User: The target is diadenosine tetraphosphate (Ap4A) hydrolase, of the HIT hydrolase family.

Target sequence: MKSGGDSRCPFCQDMPWALHNELGFAVYDRTPVNPGHLLLIPFRHVADWFDCTPQEHQALLELAAQGRALLLREHRPDGFNLGVNCGRAAGQSIFHVHLHLIPRYDGDMAEPLGGVRGVIPARQKY

Starting minibinder sequence: NELENLARIYKRFFKNLKEVFEILLKEGRADPEKQYDRVAHYFEIVRKKGLLDYWSEEEVKFVEDFLKRLEEEIKR

Structure prediction before any mutation:
């Protein structure tokens, strides 16, 4: 049975996870960047990535490796971006940790160089 | 439902691939042969997952025309 959480938090509800382990689960993003975009989420309602336990960080990174393998089998992406929005200034809108695993496909963007630097679009290029 | 949602995601994905290809082609940076292989492969994934049941004839034709366009560019 589900442990305690915030009834208003979407990530504390029963979710159709694609993967799970002892401390977290993976679900497909409802508004994905590309086919196969996964969110990796601890079961515990914790708002800030930096307040996760070391065991939770390890569990989420293990899910990332498993998620990569799953996505390679099902969608054959050419690369991945891995990232967390920490705080409202960084675009966090749901205050329950979710690590993004975003599959990337050659040709999905004309100028992909710079990667996560594009969080501020004018600064993506060096 | 999940399949209908995934079908919509792939429709958007193919439109984006076409748009980016046209930009790269205009800039002399396109690789039509590699892009053909990718589009054909992703179209096969769509077929195997049963997603075509959620596409119109026009949406199927979009991807088929994209593949034909890529064949033309390969011949150049």
């Amino acid at each position: 049975m589900k442990s305690g959480g915030d009834s208003r938090c979407p990530f504390c509800q029963d979710m159709p996870w694609a993967l799970h382990n002892e401390l977290g689960f993976a679900v497909y993003d409802r508004t994905p960047v590309n086919p196969g975009h996964l969110l990796l989420i601890p079961f515990r309602h914790v708002a800030d990535w930096f307040d996760c336990t070391p065991q939770e960080h390890q569990a989420l990174l293990e899910l990332a490796a498993q998620g990569r393998a799953l996505l390679l089998r099902e969608h054959r992406p050419d690369g991945f971006n891995l990232g967390v929005n920490c705080g409202r200034a960084a675009g966090q809108s749901i205050f329950h940790v979710h690590l993004h695993l975003i599959p990337r496909y050659d040709g999905d963007m004309a100028e992909p160089l710079g990667g996560v630097r594009g969080v501020i679009p004018a600064r993506q290029k060096y | 439902n999940e399949l209908e949602n995934l079908a919509r995601i792939y429709k958007r994905f193919f439109k984006n691939l076409k748009e980016v290809f046209e930009i790269l082609l205009k800039e002399g940076r396109a690789d039509p042969e590699k892009q053909y292989d990718r589009v054909a492969h992703y179209f096969e994934i769509v077929r195997k997952k049963g997603l075509l049941d959620y596409w119109s004839e026009e949406e199927v034709k979009f991807v088929e025309d994209f593949l034909k366009r890529l064949e033309e560019e390969i011949k150049r």

Expert: Every structure and binding effect discussed here is computed rather than measured.

User: The first trial is Tyr10→Thr + Val20→Ser in the binder. Does it bind more poorly than the starting design, as my colleague thinks?

Expert: Yes, predicted binding is weaker. Both positions lie in helix 1. Tyr10 rests against the target's Pro35 and hydrogen-bonds to its His75, whereas Thr10 has no lasting contact. Ser20 keeps valine's contacts with target Gly107, Met109 and Ala110 and adds hydrogen bonds to their backbone, apparently too little compensation. The starting design remains the running best.

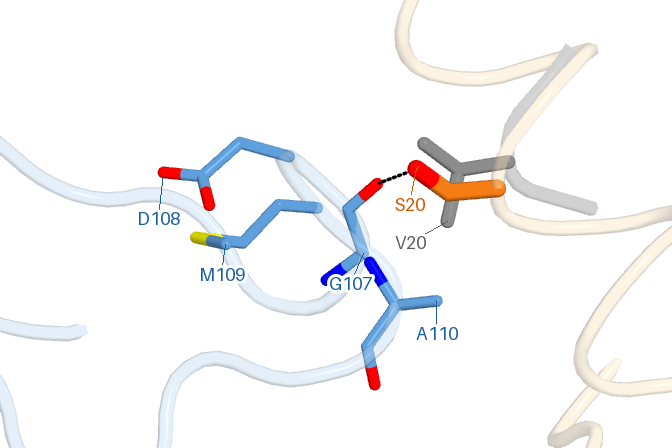
Val20→Ser beside target Gly107 to Ala110, with the old side chain gray, the new one orange and target residues blue. The close-ups each come from a single predicted structure, whose polar contacts are dashed; the text counts only contacts that most of the models share.

User: Could Phe14→Leu + Asp31→Asn boost binding?

Expert: Yes, it is predicted to boost binding, and both substitutions carry forward. Neither position, in helix 1 and a loop respectively, holds the target before or after. Elsewhere, binder Lys34 gains a salt bridge to target Asp78, and binder Arg38 and Tyr42 gain packing, while other contacts disappear, including binder Tyr10's hydrogen bond. The effect may be indirect; the contacts do not clearly explain it.

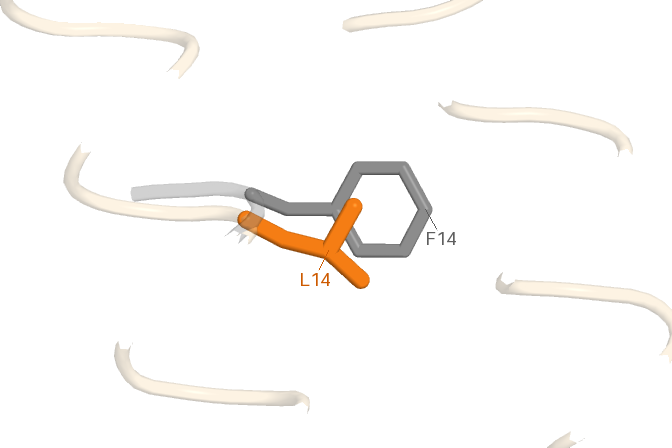
Phe14→Leu, with no target residue near enough to draw.

User: With Phe13→Ile + Gln35→Ser, would the binder hold the target more firmly?

Expert: No, far less firmly in the prediction. Phe13, in helix 1, lies against the target's Pro35 and Tyr105, while Gln35, in helix 2, only grazes its Asp106. The variant cannot be placed reliably, so its contacts are unknown. Losing the aromatic ring seems the likelier cause, though this trial does not isolate it.

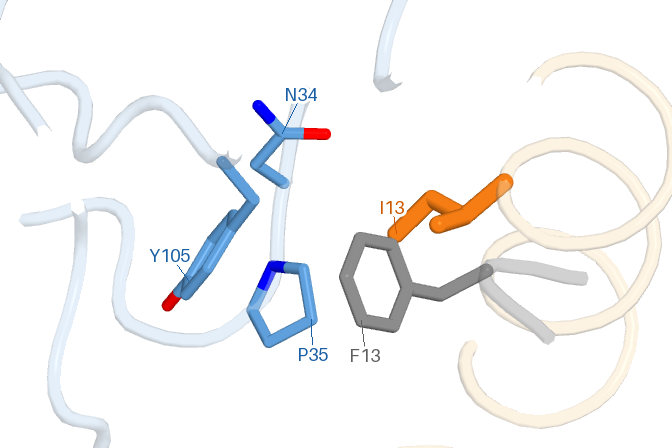
Phe13→Ile near target Asn34, Pro35 and Tyr105.

User: What is the expected affinity change for Arg8→Glu + Arg38→Tyr?

Expert: A decrease is expected. Arg38, in helix 2, forms a salt bridge with target Asp78. Tyrosine keeps the contacts with the target's Arg76 backbone and Tyr105 but offers Asp78 only a neutral hydrogen bond, suggesting that charge matters here. Binder position 8 stays out of steady contact.

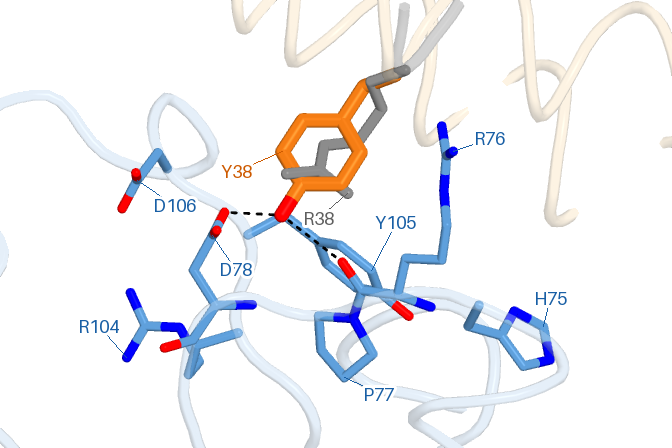
Arg38→Tyr among target Arg76, Asp78 and Tyr105.

User: Judge Leu17→Lys + Arg38→Trp + His41→Ser + Tyr42→Trp: does binding drop?

Expert: Yes, predicted binding drops sharply, and no dependable binding geometry emerges. In the running best, Leu17 skims the target loop around Gly107. Along helix 2, Arg38 pairs with target Asp78, His41 leans on target Arg76, and Tyr42 fits against target Pro35, His75 and Tyr105. Two tryptophans may overcrowd this face, but no single substitution can be blamed.

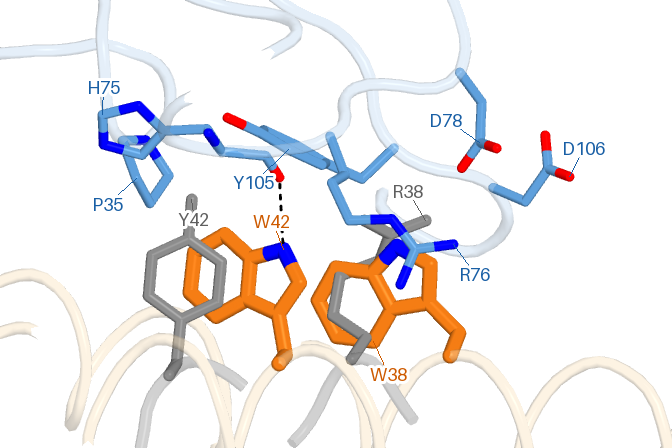
Tyr42→Trp + Arg38→Trp near target Pro35, His75, Asp78 and Tyr105.

User: Does Leu3→Glu + Gln35→Ile + Tyr42→Met + Arg69→Glu strengthen the binder's hold?

Expert: Yes, modelled binding strengthens, and all four join the running best. Met42 gives up tyrosine's hydrogen bonds but still nestles against target Pro35, His75 and Tyr105. Its flexibility may let helix 1 settle, since binder Tyr10 regains its hydrogen bond to target His75, and binder Phe13 and Leu17 gain packing. Ile35 only brushes the target, and positions 3 and 69 make no stable contact, but the credit cannot be divided among the four.

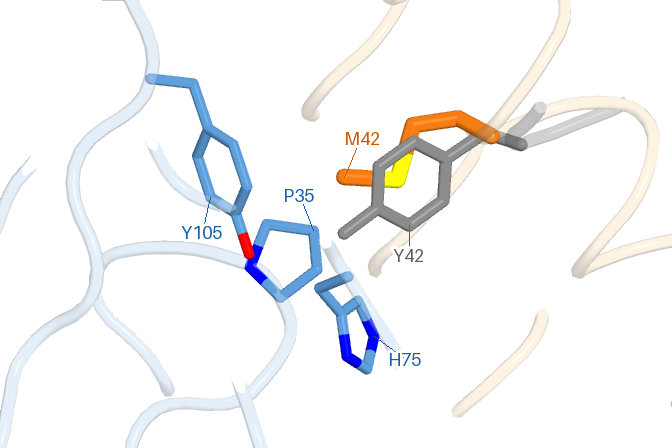
Tyr42→Met against target Pro35, His75 and Tyr105.

User: My colleague thinks Ile9→Tyr + Phe13→Ser binds more poorly than the new running best. Is that true?

Expert: Yes, it is predicted to bind far more poorly. In helix 1, Ile9 covers target Pro32 and Pro35, whereas Tyr9 shifts to target Thr31 and Pro32. Ser13 still meets the target's Pro35 but no longer reaches its Asn34 or Tyr105. A small polar side chain probably leaves this patch of rings poorly covered.

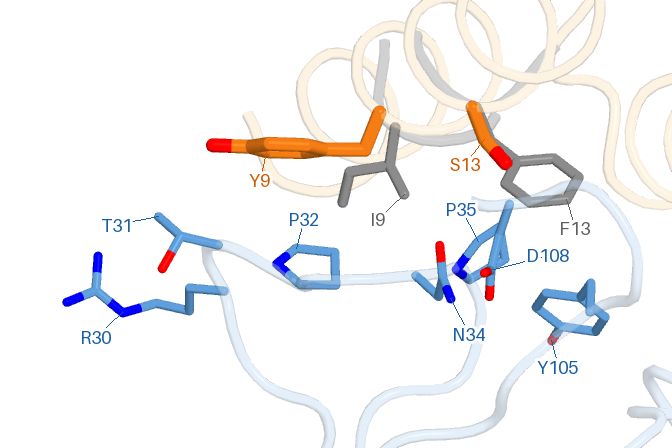
Ile9→Tyr + Phe13→Ser near target Thr31, Pro32, Pro35 and Tyr105.

User: Could Glu27→Asn + Arg38→Asn boost affinity?

Expert: No, it reduces the predicted affinity. Asn27 removes a negative charge from helix 1 near target Glu111, which should ease repulsion. However, Asn38 trades the salt bridge to target Asp78 for a hydrogen bond, and bonds to the target backbone at Asp106 instead of His75 and Arg76. Losing arginine's reach and charge plausibly outweighs any relief.

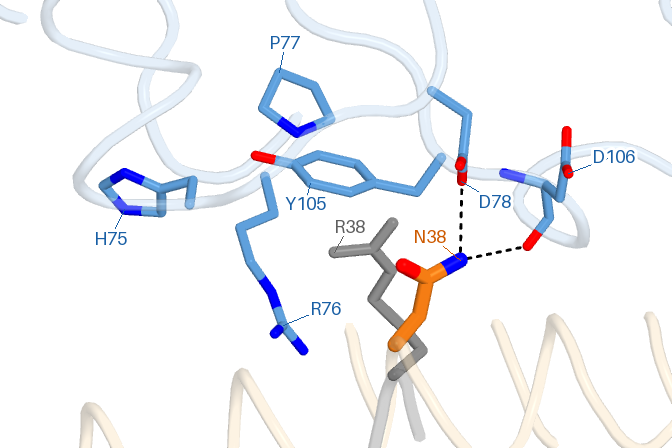
Arg38→Asn among target His75, Arg76, Asp78 and Asp106.

User: Would Ile9→Ser + Phe13→Val + Glu27→Phe + Met42→Gln give a firmer hold?

Expert: No, the computed hold is much looser. Ser9 and Val13 still touch target Pro35, and Phe27 finds no partner. Gln42 merely grazes the target's Tyr105, where methionine also meets its Pro35 and His75. Smaller or more polar side chains at three positions around Pro35 probably thin the hydrophobic center of the interface.

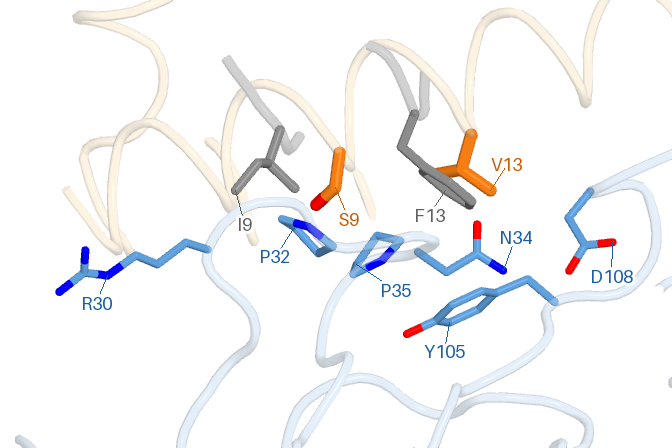
Phe13→Val + Ile9→Ser near target Pro32, Pro35 and Tyr105.

User: What affinity change is expected for Arg38→Lys + His41→Met?

Expert: The prediction is a decrease. Lys38 preserves the salt bridge to target Asp78 but loses the hydrogen bond to the target's His75 backbone. Met41 stays against target Arg76, without histidine's hydrogen bond to it or contact with His75. Positive charge alone may be insufficient at position 38, although either substitution could be responsible.

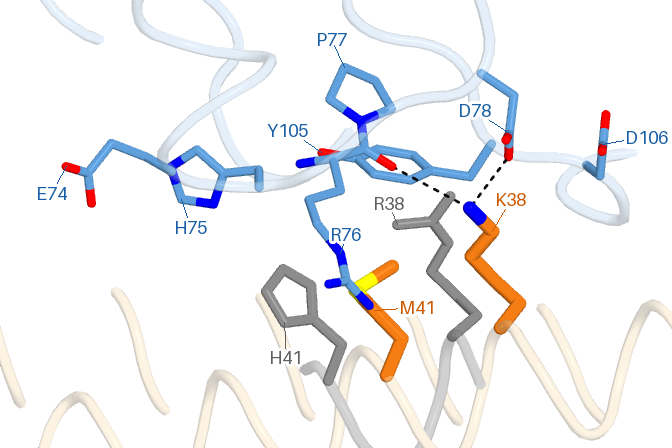
Arg38→Lys + His41→Met beside target His75, Arg76 and Asp78.

User: Judge Glu3→Arg + Ile9→Phe: does binding fall?

Expert: Yes, modelled binding falls. Position 3 remains without a target partner. Phe9 spreads over target Pro32 through Pro35, touching more than isoleucine does, yet binder Asn5, Tyr10 and Arg12 lose their hydrogen bonds to the target. The larger ring may nudge helix 1 out of position.

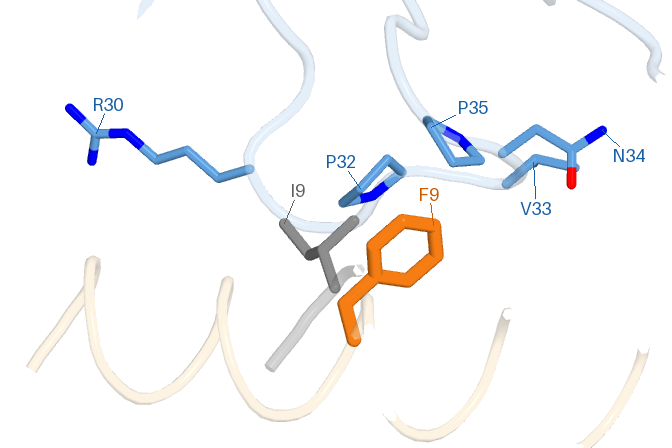
Ile9→Phe alongside target Pro32, Val33, Asn34 and Pro35.

User: Does Leu17→Ala + Ile45→Val strengthen binding?

Expert: No, binding is predicted to weaken. Leu17 in helix 1 sits against target Gly107, and Ile45 in helix 2 against target His75. Both shorter replacements scarcely reach those partners, suggesting that side-chain length matters at one or both sites.

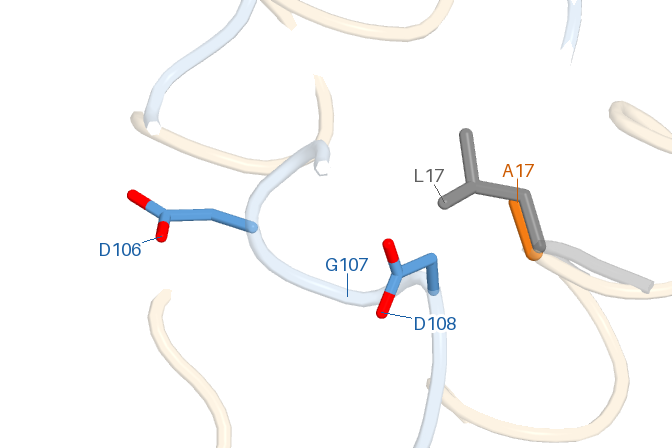
Leu17→Ala near target Asp106, Gly107 and Asp108.

User: Is Arg12→Trp + Phe13→Leu a poorer binder than the running best, as my colleague suspects?

Expert: Yes, far poorer by prediction. Arg12 hydrogen-bonds to the backbone of target Pro32, whereas Trp12 only brushes the target's Val33 and Asn34. Leu13 retains target Pro35 and Tyr105 but loses Asn34. The missing bond may matter, and leucine may fit those rings less well than a flat aromatic side chain.

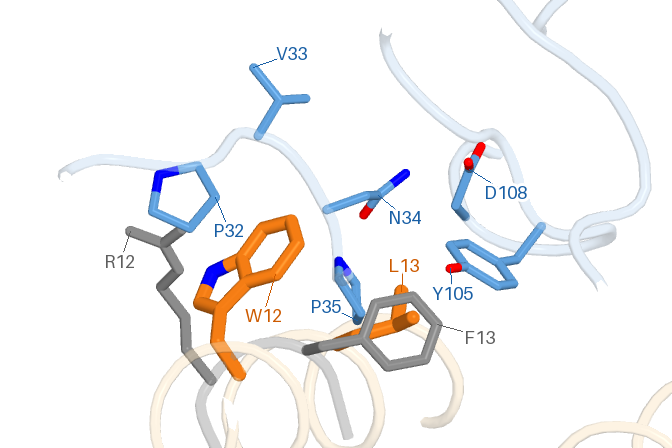
Phe13→Leu + Arg12→Trp near target Pro32, Asn34, Pro35 and Tyr105.

User: Could Asn5→Gln + Val20→Asn + Ile23→Phe + Arg29→His boost binding?

Expert: No, it is expected to reduce binding. Asn20 adds hydrogen bonds to the target backbone at Gly107 and Asp108, and Phe23 settles against target Ala110. But Gln5 loses the bond to target Arg30's backbone, and His29, in the binder's loop, loses both the salt bridge to target Glu111 and the bond to Ala110's backbone. These losses appear to outweigh the gains.

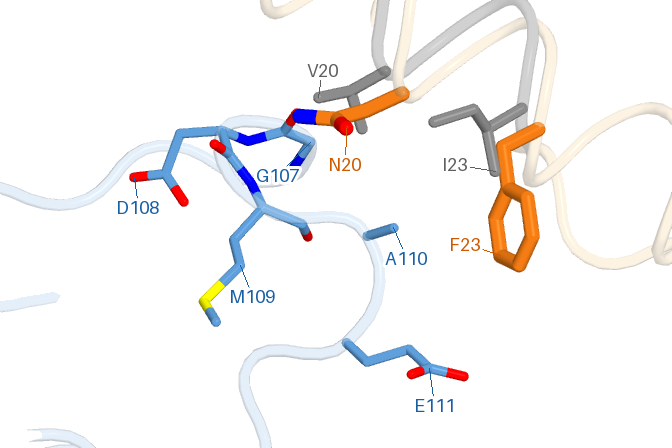
Val20→Asn + Ile23→Phe along target Gly107 to Glu111.

User: If the binder carried Tyr10→Glu + Phe13→Ile, would it hold on more firmly?

Expert: No, the predicted hold is far weaker, with no trustworthy placement on the target. The trial removes both aromatic side chains that meet target Pro35. In the running best, Tyr10 also bonds to target His75 and Phe13 rests on target Tyr105, so helix 1 plausibly loses its main anchor.

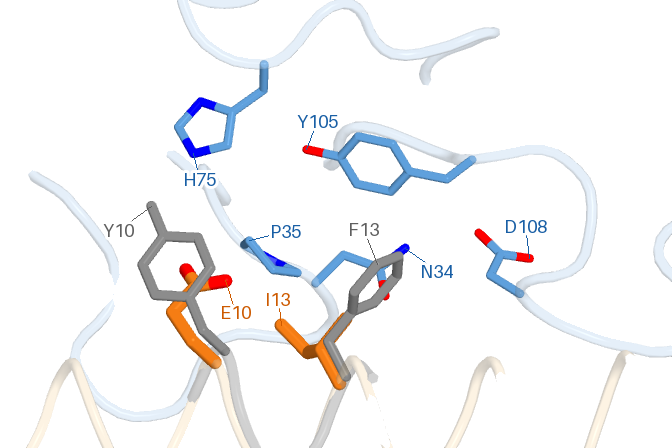
Phe13→Ile + Tyr10→Glu laid onto the running best's pose, near target Pro35, His75 and Tyr105.

User: What is the expected affinity change for Ile9→Val + His41→Trp?

Expert: None to speak of is predicted, so the running best stays. Val9 keeps isoleucine's contacts with target Pro32 and Pro35. Trp41 still lies against the target's His75 and Arg76, hydrogen-bonding to its Glu74 backbone instead of Arg76. Both replacements seem to do much the same job as the originals.

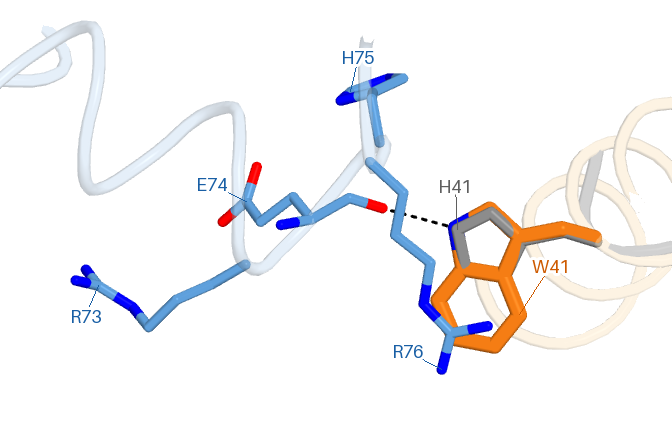
His41→Trp beside target Glu74, His75 and Arg76.

User: Judge Ile9→Val + Arg12→Lys + Phe13→His + Val20→Glu: does binding drop?

Expert: Yes, computed binding drops steeply. Val9 keeps its contacts, but Lys12 loses the bond to target Pro32's backbone. His13 meets target Pro35 and Tyr105 with a more polar ring. Glu20 hardly reaches target Gly107 and gives up valine's contacts with target Met109 and Ala110. Added polarity at these two packing sites probably contributes.

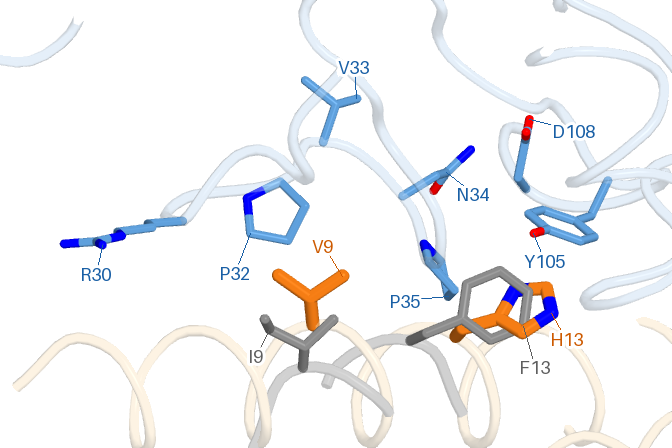
Phe13→His + Ile9→Val near target Pro32, Pro35 and Tyr105.

User: Which design is best overall, and what does this target want from a binder?

Expert: The best carries Phe14→Leu + Asp31→Asn together with Leu3→Glu + Gln35→Ile + Tyr42→Met + Arg69→Glu. It is predicted to bind far better than the start, with a confidently modelled interface.

Final sequence: NEEENLARIYKRFLKNLKEVFEILLKEGRANPEKIYDRVAHMFEIVRKKGLLDYWSEEEVKFVEDFLKELEEEIKR

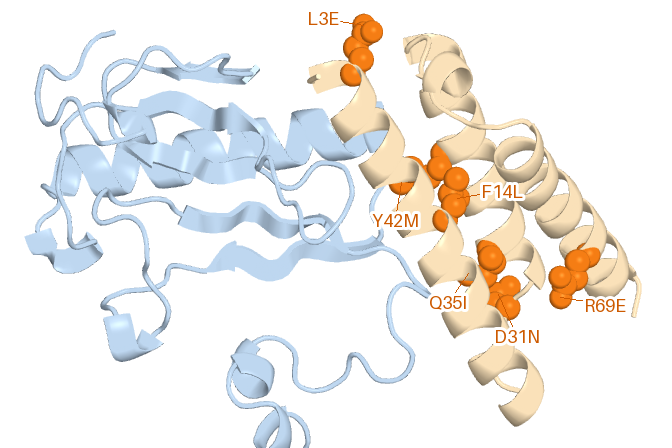
The final complex, with the target pale blue, the binder pale orange and side chains that differ from the start as orange spheres.

The predictions favor a hydrophobic cluster over the target's Pro32, Pro35, His75 and Tyr105. On the binder, that means phenylalanine at 13, tyrosine at 10, isoleucine or valine at 9 and methionine at 42. Every trial replacing Phe13 fares far worse, although none changes it alone.

Around that center, they favor binder Arg38 pairing with target Asp78 and bonding to the nearby backbone, binder Arg12 reaching target Pro32's backbone, and binder Arg29 pairing with target Glu111. The binder's Leu17, Val20 and Ile45 supply nonpolar packing, while position 41 appears to accept histidine or tryptophan.

Because the substitutions come in groups, these preferences are inferences. They argue against shrinking the central cluster or making it polar, placing bulky aromatics at binder positions 9 or 38, and trading nonpolar Val20 for a polar side chain, even one that adds hydrogen bonds.